# Antibody Fv design against an Aurantimonadaceae protein

The binder covers a surface formed by the target's two termini, part of a helix and nearby loops, where charged side chains surround a small nonpolar patch. The target is a putative nucleic acid-binding protein from Aurantimonadaceae, possibly a single domain of it. All structures and outcomes here are computational predictions, and no binding was measured.

Target: MDGPTIYLDTNVLIALVEPVAPLTPNQRVFVEQIDAGALIAVTSEIALAECLVKPLTDAVAHTVRAYYALFASQSWLAVMSVSRAVLVEAAALRAAHRMALPDAIHVASARLAEASAFVTDDRRLPVPAVEKLGWSDMPVIR

Starting Fv: VH: DVQLQESGPSLVKPSQTLSLTCSVTGDTDKVKSASWIRKFPGNRLEYMGFVLESGDTQYNPSLKSRISITRDTSKNQYYLDLNSVTTEDTATYYCANVRLNYWGQGTLVTVSA VL: DIVLTQSPATLSVTPGNSVSLSCRASQSVSNRLHWYQQKSHESPRLLIKYASTLESGIPSRFSGSGSGTDFTLSINSVETEDFGMYFCQQSKTLNRTFGGGTKLEIK

This is the structural model for those sequences.
Amino acid sequence: MDGPTIYLDTNVLIALVEPVAPLTPNQRVFVEQIDAGALIAVTSEIALAECLVKPLTDAVAHTVRAYYALFASQSWLAVMSVSRAVLVEAAALRAAHRMALPDAIHVASARLAEASAFVTDDRRLPVPAVEKLGWSDMPVIR
Amino acid sequence: DVQLQESGPSLVKPSQTLSLTCSVTGDTDKVKSASWIRKFPGNRLEYMGFVLESGDTQYNPSLKSRISITRDTSKNQYYLDLNSVTTEDTATYYCANVRLNYWGQGTLVTVSA
Amino acid sequence: DIVLTQSPATLSVTPGNSVSLSCRASQSVSNRLHWYQQKSHESPRLLIKYASTLESGIPSRFSGSGSGTDFTLSINSVETEDFGMYFCQQSKTLNRTFGGGTKLEIK
Repeated sequence: MDGPTIYLDTNVLIALVEPVAPLTPNQRVFVEQIDAGALIAVTSEIALAECLVKPLTDAVAHTVRAYYALFASQSWLAVMSVSRAVLVEAAALRAAHRMALPDAIHVASARLAEASAFVTDDRRLPVPAVEKLGWSDMPVIR
Repeated sequence: DVQLQESGPSLVKPSQTLSLTCSVTGDTDKVKSASWIRKFPGNRLEYMGFVLESGDTQYNPSLKSRISITRDTSKNQYYLDLNSVTTEDTATYYCANVRLNYWGQGTLVTVSA
Repeated sequence: DIVLTQSPATLSVTPGNSVSLSCRASQSVSNRLHWYQQKSHESPRLLIKYASTLESGIPSRFSGSGSGTDFTLSINSVETEDFGMYFCQQSKTLNRTFGGGTKLEIK
């Protein structure tokens, strides 16, 4: 894979697998940039745990299978393990900032992946050393 | 296997438009978007930009006023237009996929009066 | 623009010996640094991606190391087919840039 790495939070993955609206033009360009290999999408294994809660609760088996397929090694999404290094970084982030542990694991994962951007609509989430981009107002990455 | 091949004139006069075609054959699903790269005399490489399957583009800022990269998905062809050329645009021009792991053979374009 | 500076410009080596080629970035590119070989009258060939990952089909005598701003391509026991140009390339930004190249030639 050859391109800038872009970290996707759980809500972005949910928007892609369980859309409630058509993608905006800029979101469509972003997805195409990933498909072409111009950008590389990355997330954490913790996102799988977060994605699965609602479809398991609602007993929607095909959605559960879609998330398993998305997180599989042949998928376009690169998935980081929640390693000791990630957990140590997450602890440092929590010591320096007010954030919940899941958020700290996401931010730590993006930092250790050396992501060029972190995509989230959470305006309050601190993401030190990584550019934060909104999903709902996604720019065209140039 | 996939093959990319550049074609177009080898000689272009200053102030004219340099126009090249990249034709993709074989396993064309491996190249759904394309990049253009050029190599100057003296072996310096310059990334020029890319076009996606949708037609969306990204250009090297140094070229953005003169460059157009387009495609025809029905023909598996990609096009480079570089306007207002000078002798400084003399180079070997390559097309490649966006990942830069499949390259054409390159075509030398000389810009000369 | 991210400037990549390769050194030396020319490296002369006797086949069988090992060499290291340097690439230095003007700012951090993390691990988004790739290495290409270009032999005379050929197109560039990807050797190493993401600083240290060998591309499929590339001999194991090629290896890469480094991160951030300083990167090295190593060729263990150079073979006669290895002579040619070597370029580094960064993909930290969509506007990719290449280094000026190192010519590997027979001593």

H: and L: mark the binder's heavy and light chains, each numbered sequentially, and unprefixed residues belong to the target. Each variant is built on and compared with the parent, the best design so far.

## 1. L:Lys92→Tyr/L:Thr93→Gly

This CDR-L3 pair is predicted to be very harmful. In the parent, L:Lys92 hydrogen-bonds to the backbone of Glu114 and through its own backbone to Ser116, while L:Thr93 grazes Pro4. The variant cannot be placed reliably on the target, so its contacts are unknown. Glycine may loosen the loop, but its effect cannot be separated from the tyrosine's.

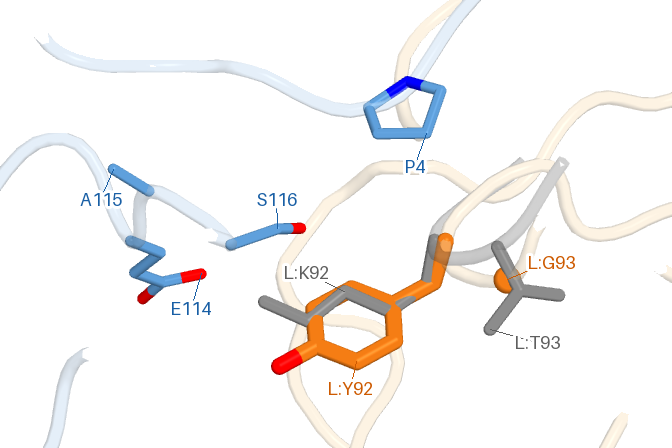
L:Lys92→Tyr/L:Thr93→Gly laid onto the parent's pose near Pro4, Glu114 and Ser116, with old side chains gray, new ones orange and target residues blue. These views use one predicted model apiece and draw its polar contacts as dashes; the description keeps to bonds found in a majority of the models.

## 2. H:Ser54→Lys/H:Thr57→Glu

These CDR-H2 substitutions are predicted to be harmless but no improvement, so the parent stays. H:Lys54 keeps the backbone hydrogen bond to Glu32 and trades serine's side-chain bond for packing, without forming a salt bridge. H:Glu57 loses the backbone bond to Arg142, and H:Phe50 leaves Ala38. New hydrogen bonds from H:Asp56 to Gln33 and H:Gln58 to the Ile141 backbone may compensate.

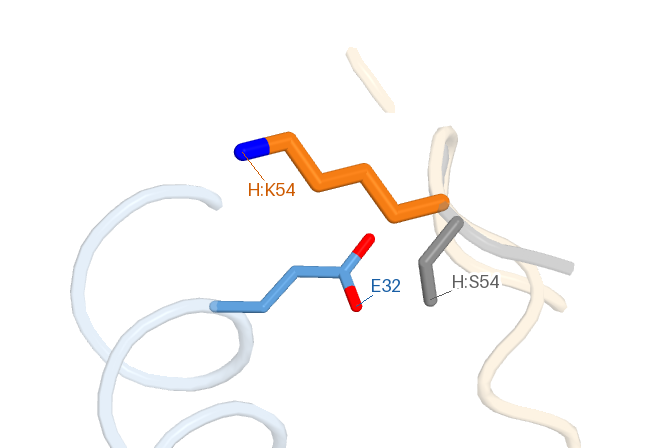
H:Ser54→Lys beside Glu32.

## 3. H:Ser54→Phe/L:Arg32→Phe/L:Arg96→Gln

The variant underperforms badly in silico and has no dependable pose. In the parent, H:Ser54 hydrogen-bonds to Glu32, L:Arg32 in CDR-L1 to Thr5, and L:Arg96 in CDR-L3 to the Asp2 backbone. Phenylalanine side chains cannot make such bonds, and glutamine is shorter than arginine and uncharged. Losing several polar contacts together is a plausible cause.

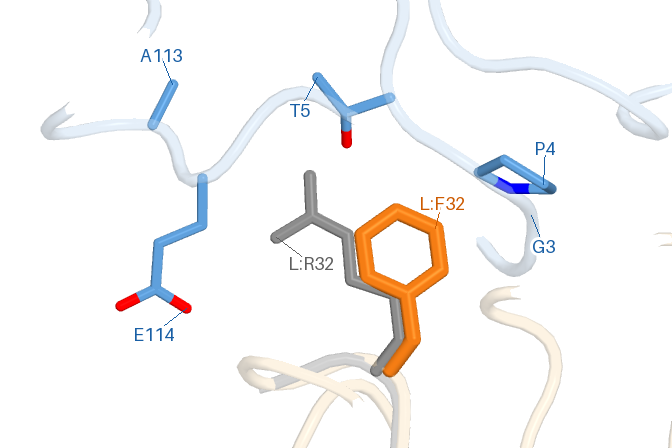
L:Arg32→Phe laid onto the parent's pose near Gly3, Pro4, Thr5 and Glu114.

## 4. H:Ser54→Lys/L:Gln89→Lys/L:Leu94→Arg

This combination is predicted to destabilize the complex severely, and no clear binding mode emerges. H:Lys54 is tolerated in variant 2, which points toward the CDR-L3 substitutions. The parent's L:Gln89 only brushes Asp2, but L:Leu94 nestles among Pro4, Ala38, Leu39, Ile141 and Arg142. Arginine would probably fit poorly in that largely nonpolar site, next to another positive charge.

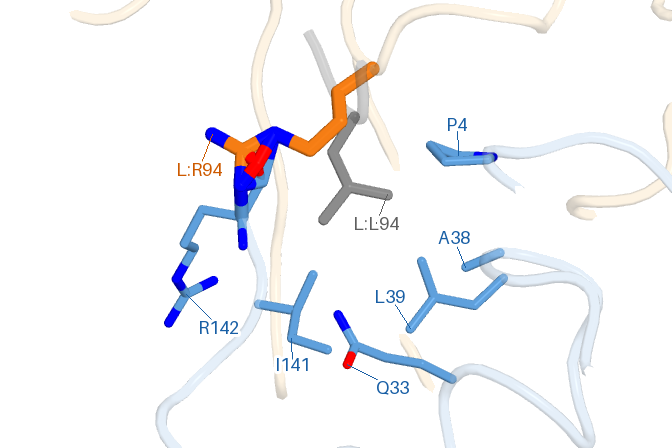
L:Leu94→Arg with Pro4, Ala38, Leu39, Ile141 and Arg142.

## 5. H:Ser33→Ala/H:Glu53→Lys/H:Gln58→Asn

The variant outperforms the parent in silico by a wide margin and replaces it. In CDR-H2, H:Glu53 places a negative charge near Glu32. Lysine removes that likely repulsion and keeps the backbone hydrogen bond. H:Asn58 packs against Arg142, which glutamine hardly reaches.

In CDR-H1, H:Ala33 stays marginal at Ala36, but neighboring H:Lys32 gains a salt bridge to Asp35 and packing on Ala36. H:Arg99 gives up its bond to the Ala36 backbone. Better charge matching along the helix is a reasonable explanation, though no substitution is tested alone.

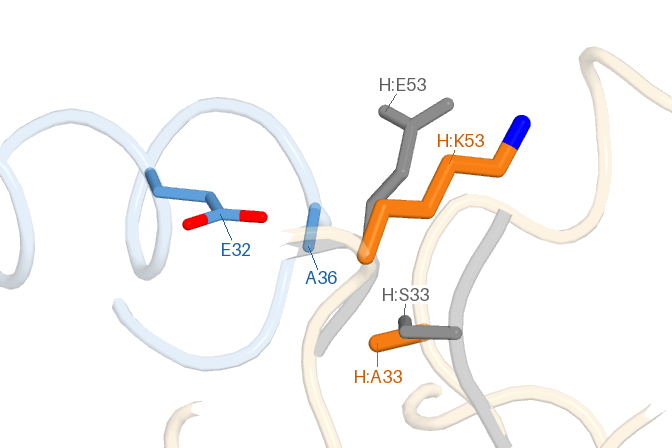
H:Glu53→Lys and H:Ser33→Ala with Glu32 and Ala36.

## 6. H:Val98→Thr/L:Tyr50→Trp

The pair is predicted to be harmful. In CDR-H3, H:Val98 lies against Gly37 and Ala38, whereas the more polar threonine keeps only Ala38. In CDR-L2, tryptophan extends its packing to Ile40 and still bonds to the Met1 backbone, but loses tyrosine's hydrogen bond to the Asp2 backbone. The larger ring apparently does not make up for these losses.

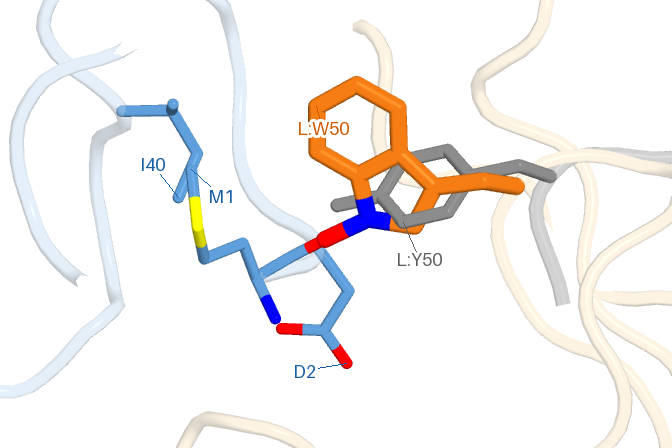
L:Tyr50→Trp with Met1, Asp2 and Ile40.

## 7. H:Lys53→Gly/H:Leu100→His/L:Thr93→Phe

A large destabilization of the complex is predicted. H:Gly53 retains the backbone bond to Glu32, while H:His100 in CDR-H3 and L:Phe93 remain as peripheral as the residues they replace. H:Asn58 loses Arg142, yet H:Arg99 gains a backbone bond to Met1 and a salt bridge to Asp2. The contacts do not account for so large a drop. Added flexibility or the lost positive charge at H:Gly53 may contribute.

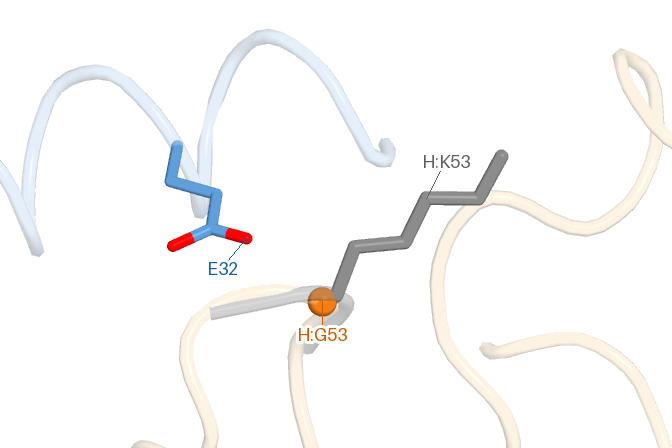
H:Lys53→Gly beside Glu32.

## 8. H:Lys32→His/H:Asn58→Tyr/L:Leu94→Gln

In silico, this variant underperforms heavily. H:His32 keeps Ala36 but loses the Asp35 salt bridge, and H:Tyr58 has no lasting contact where asparagine meets Arg142. Polar L:Gln94 still touches Pro4 and Arg142 but lets go of Ala38, Leu39 and Ile141. New bonds from H:Arg99 to the helix backbone seem insufficient to replace the charge pair and nonpolar packing.

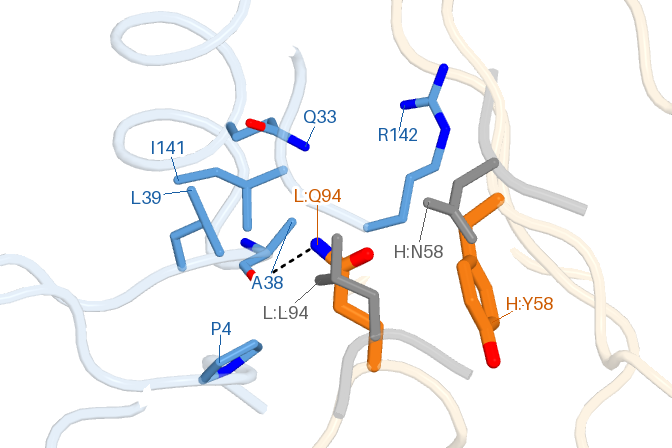
L:Leu94→Gln and H:Asn58→Tyr with Pro4, Ala38, Leu39, Ile141 and Arg142.

## 9. H:Lys32→Val/L:Tyr50→Ala/L:Lys92→Tyr

These substitutions are predicted to destabilize the complex. H:Val32 packs against Ala36 but cannot pair with Asp35. L:Ala50 scarcely reaches Met1, forfeiting tyrosine's packing and its bonds to the Met1 and Asp2 backbone. L:Tyr92 preserves the bond to the Glu114 backbone, so the other two substitutions are the likelier causes. Tyrosine here also permits a defined pose, casting some suspicion on the glycine in variant 1.

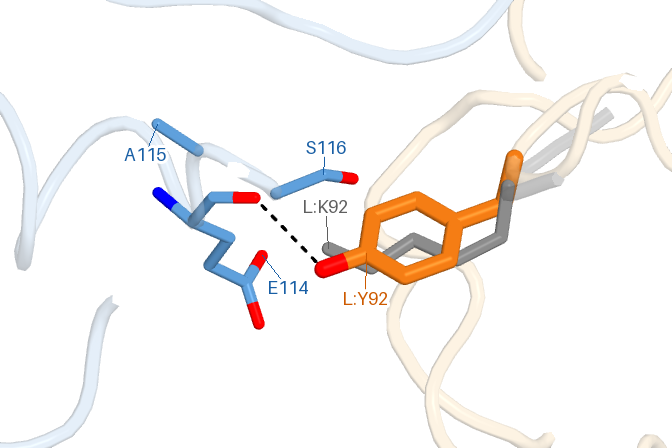
L:Lys92→Tyr with Glu114, Ala115 and Ser116.

## 10. H:Phe50→Val/L:His34→Asn

The variant underperforms in silico. In CDR-L1, L:Asn34 makes a hydrogen bond to Asp2, which histidine only skims in this parent. In CDR-H2, however, the smaller H:Val50 loses phenylalanine's contact with Ala38, and H:Arg99 leaves Gly37. Reduced cover of this loop may outweigh the new bond, although variant 2 loses the same Ala38 contact without net cost.

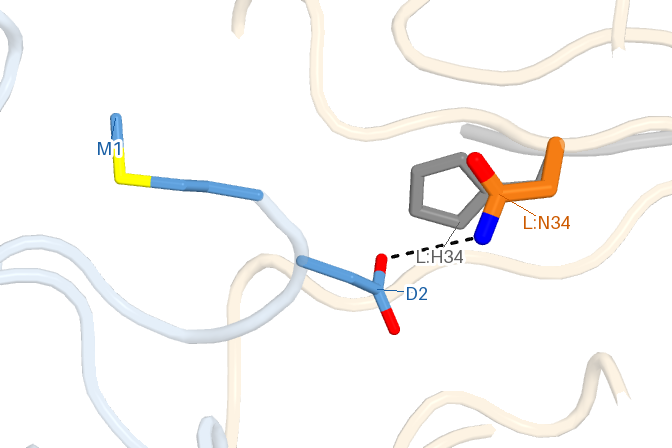
L:His34→Asn with Met1 and Asp2.

## 11. L:Ser28→Arg/L:Arg32→Lys

This CDR-L1 pair is predicted to be helpful, and the variant becomes the parent. Serine is barely within reach of Glu114, whereas the long, positive L:Arg28 forms a salt bridge with it. The slimmer L:Lys32 keeps the hydrogen bond to Thr5, adds one to the Gly3 backbone and packs against Gly3 and Pro4. Either substitution could supply the gain. H:Arg99 also engages Met1 and Asp2, but it does so in variant 7 too, so that alone does not ensure improvement.

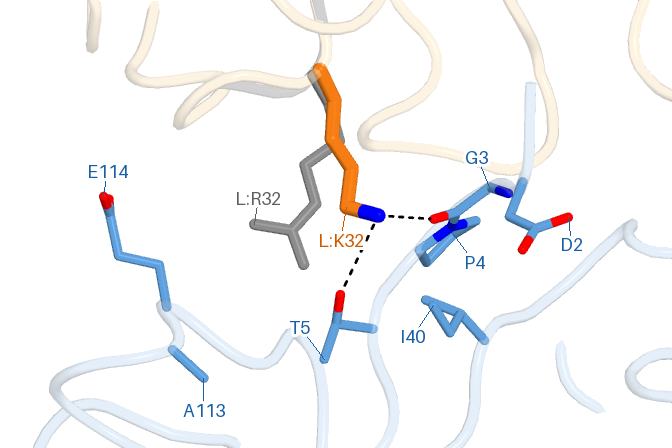
L:Arg32→Lys with Gly3, Pro4 and Thr5.

## 12. H:Asp56→Tyr/L:Arg28→His/L:Leu94→Ala

The combination is predicted to be highly harmful. In CDR-H2, H:Tyr56 packs against Val29 and Val140 but sacrifices aspartate's salt bridge to Arg142, and H:Thr57 loses its bond to that residue. L:His28 offers Glu114 a hydrogen bond in place of a salt bridge. L:Ala94 is too small to fill leucine's site and just brushes Pro4 and Arg142. Contacts with Met1 and Asp2 rearrange, apparently without offsetting these losses.

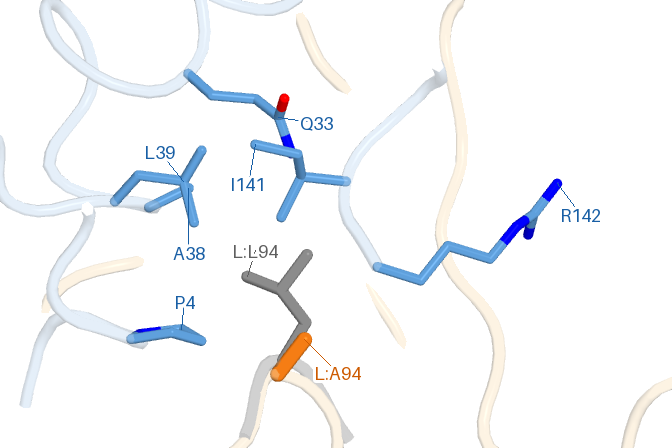
L:Leu94→Ala with Pro4, Ala38, Leu39, Ile141 and Arg142.

## 13. H:Ser54→Ile/H:Asp56→Glu

Predicted to be harmless, this variant roughly matches the parent and is not carried forward. H:Ile54 exchanges serine's hydrogen bonds to Glu32 for packing against Val29 and Glu32, and H:Lys53 loses its backbone bond there. H:Glu56 retains both the Val29 contact and the Arg142 salt bridge. This suggests that either acid serves, and that packing can stand in for hydrogen bonding at this edge.

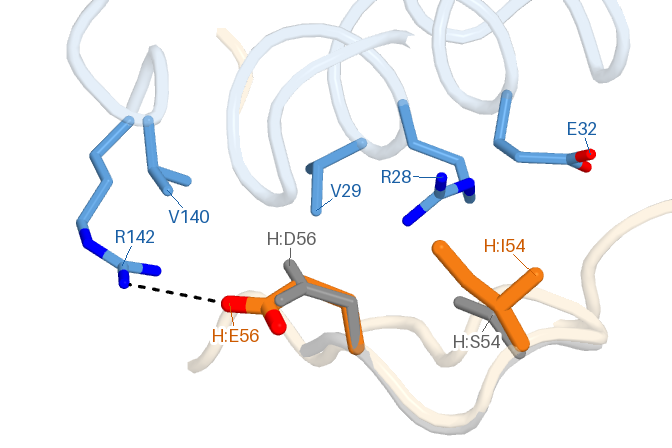
H:Asp56→Glu and H:Ser54→Ile with Val29, Glu32 and Arg142.

## 14. H:Ala33→Lys/H:Leu52→His/L:Ser91→Leu

These substitutions are predicted to destabilize the complex greatly, leaving no trustworthy pose. In the parent, H:Ala33 sits near Ala36, H:Leu52 in CDR-H2 rests against Glu32, and L:Ser91 in CDR-L3 hydrogen-bonds to the Asp2 backbone. Lysine and leucine may crowd sites that hold small residues, and histidine makes a packing contact more polar. Their separate effects are unknown.

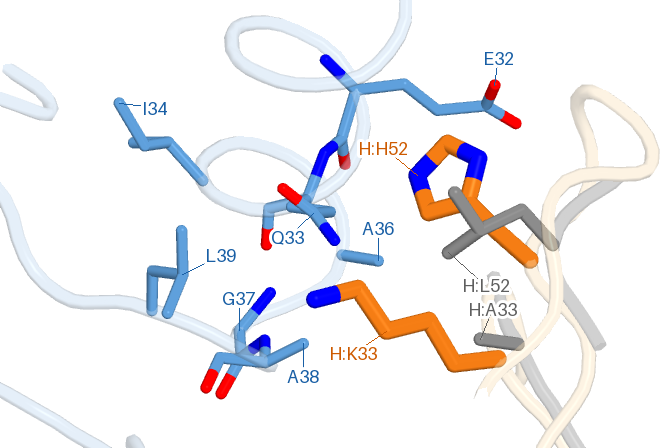
H:Leu52→His and H:Ala33→Lys laid onto the parent's pose near Glu32, Gln33, Ala36 and Ala38.

## The best design

Variant 11 is the best overall, carrying H:Ser33→Ala/H:Glu53→Lys/H:Gln58→Asn and L:Ser28→Arg/L:Arg32→Lys. It far outperforms the starting Fv in silico, and its interface is predicted with confidence.

Final Fv: VH: DVQLQESGPSLVKPSQTLSLTCSVTGDTDKVKAASWIRKFPGNRLEYMGFVLKSGDTNYNPSLKSRISITRDTSKNQYYLDLNSVTTEDTATYYCANVRLNYWGQGTLVTVSA VL: DIVLTQSPATLSVTPGNSVSLSCRASQRVSNKLHWYQQKSHESPRLLIKYASTLESGIPSRFSGSGSGTDFTLSINSVETEDFGMYFCQQSKTLNRTFGGGTKLEIK

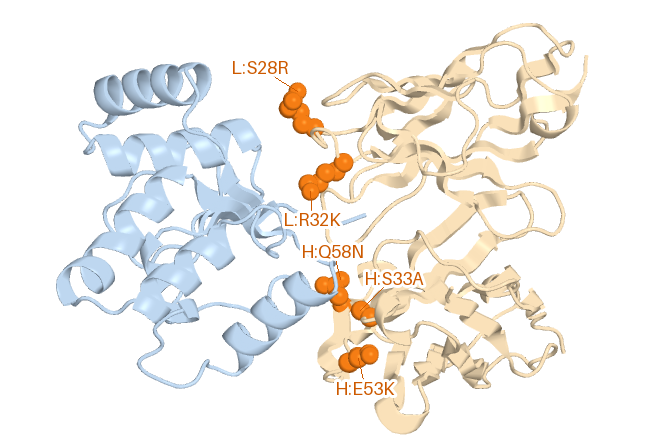
The final complex, with the target pale blue, the binder pale orange and side chains that differ from the start as orange spheres.

## What this target wants

The predictions favor complementary charges around a nonpolar anchor. Every variant changes several residues, so preferences at single positions remain inferences.

The anchor is L:Leu94, set among Pro4, Ala38, Leu39, Ile141 and Arg142, with H:Phe50 and H:Val98 helping to cover Ala38. Positive side chains suit the target's acids: H:Lys32 at Asp35, L:Arg28 at Glu114, H:Arg99 at Asp2 and H:Lys53 near Glu32. Arg142 calls for an acid, either H:Asp56 or H:Glu56. The N-terminus favors hydrogen-bond donors that fit closely along its backbone, as L:Lys32, L:Tyr50 and L:Ser91 do. H:Ser54 appears more permissive, with lysine and isoleucine each occurring in a variant that matches its parent.

The predictions argue against an acid beside Glu32, a charged, polar or tiny replacement for L:Leu94, and the loss of the salt bridges to Asp35, Glu114 or Arg142. Glycine substitutions in the CDRs and added bulk at H:Ala33 or L:Ser91 also appear only in much poorer variants and are best avoided.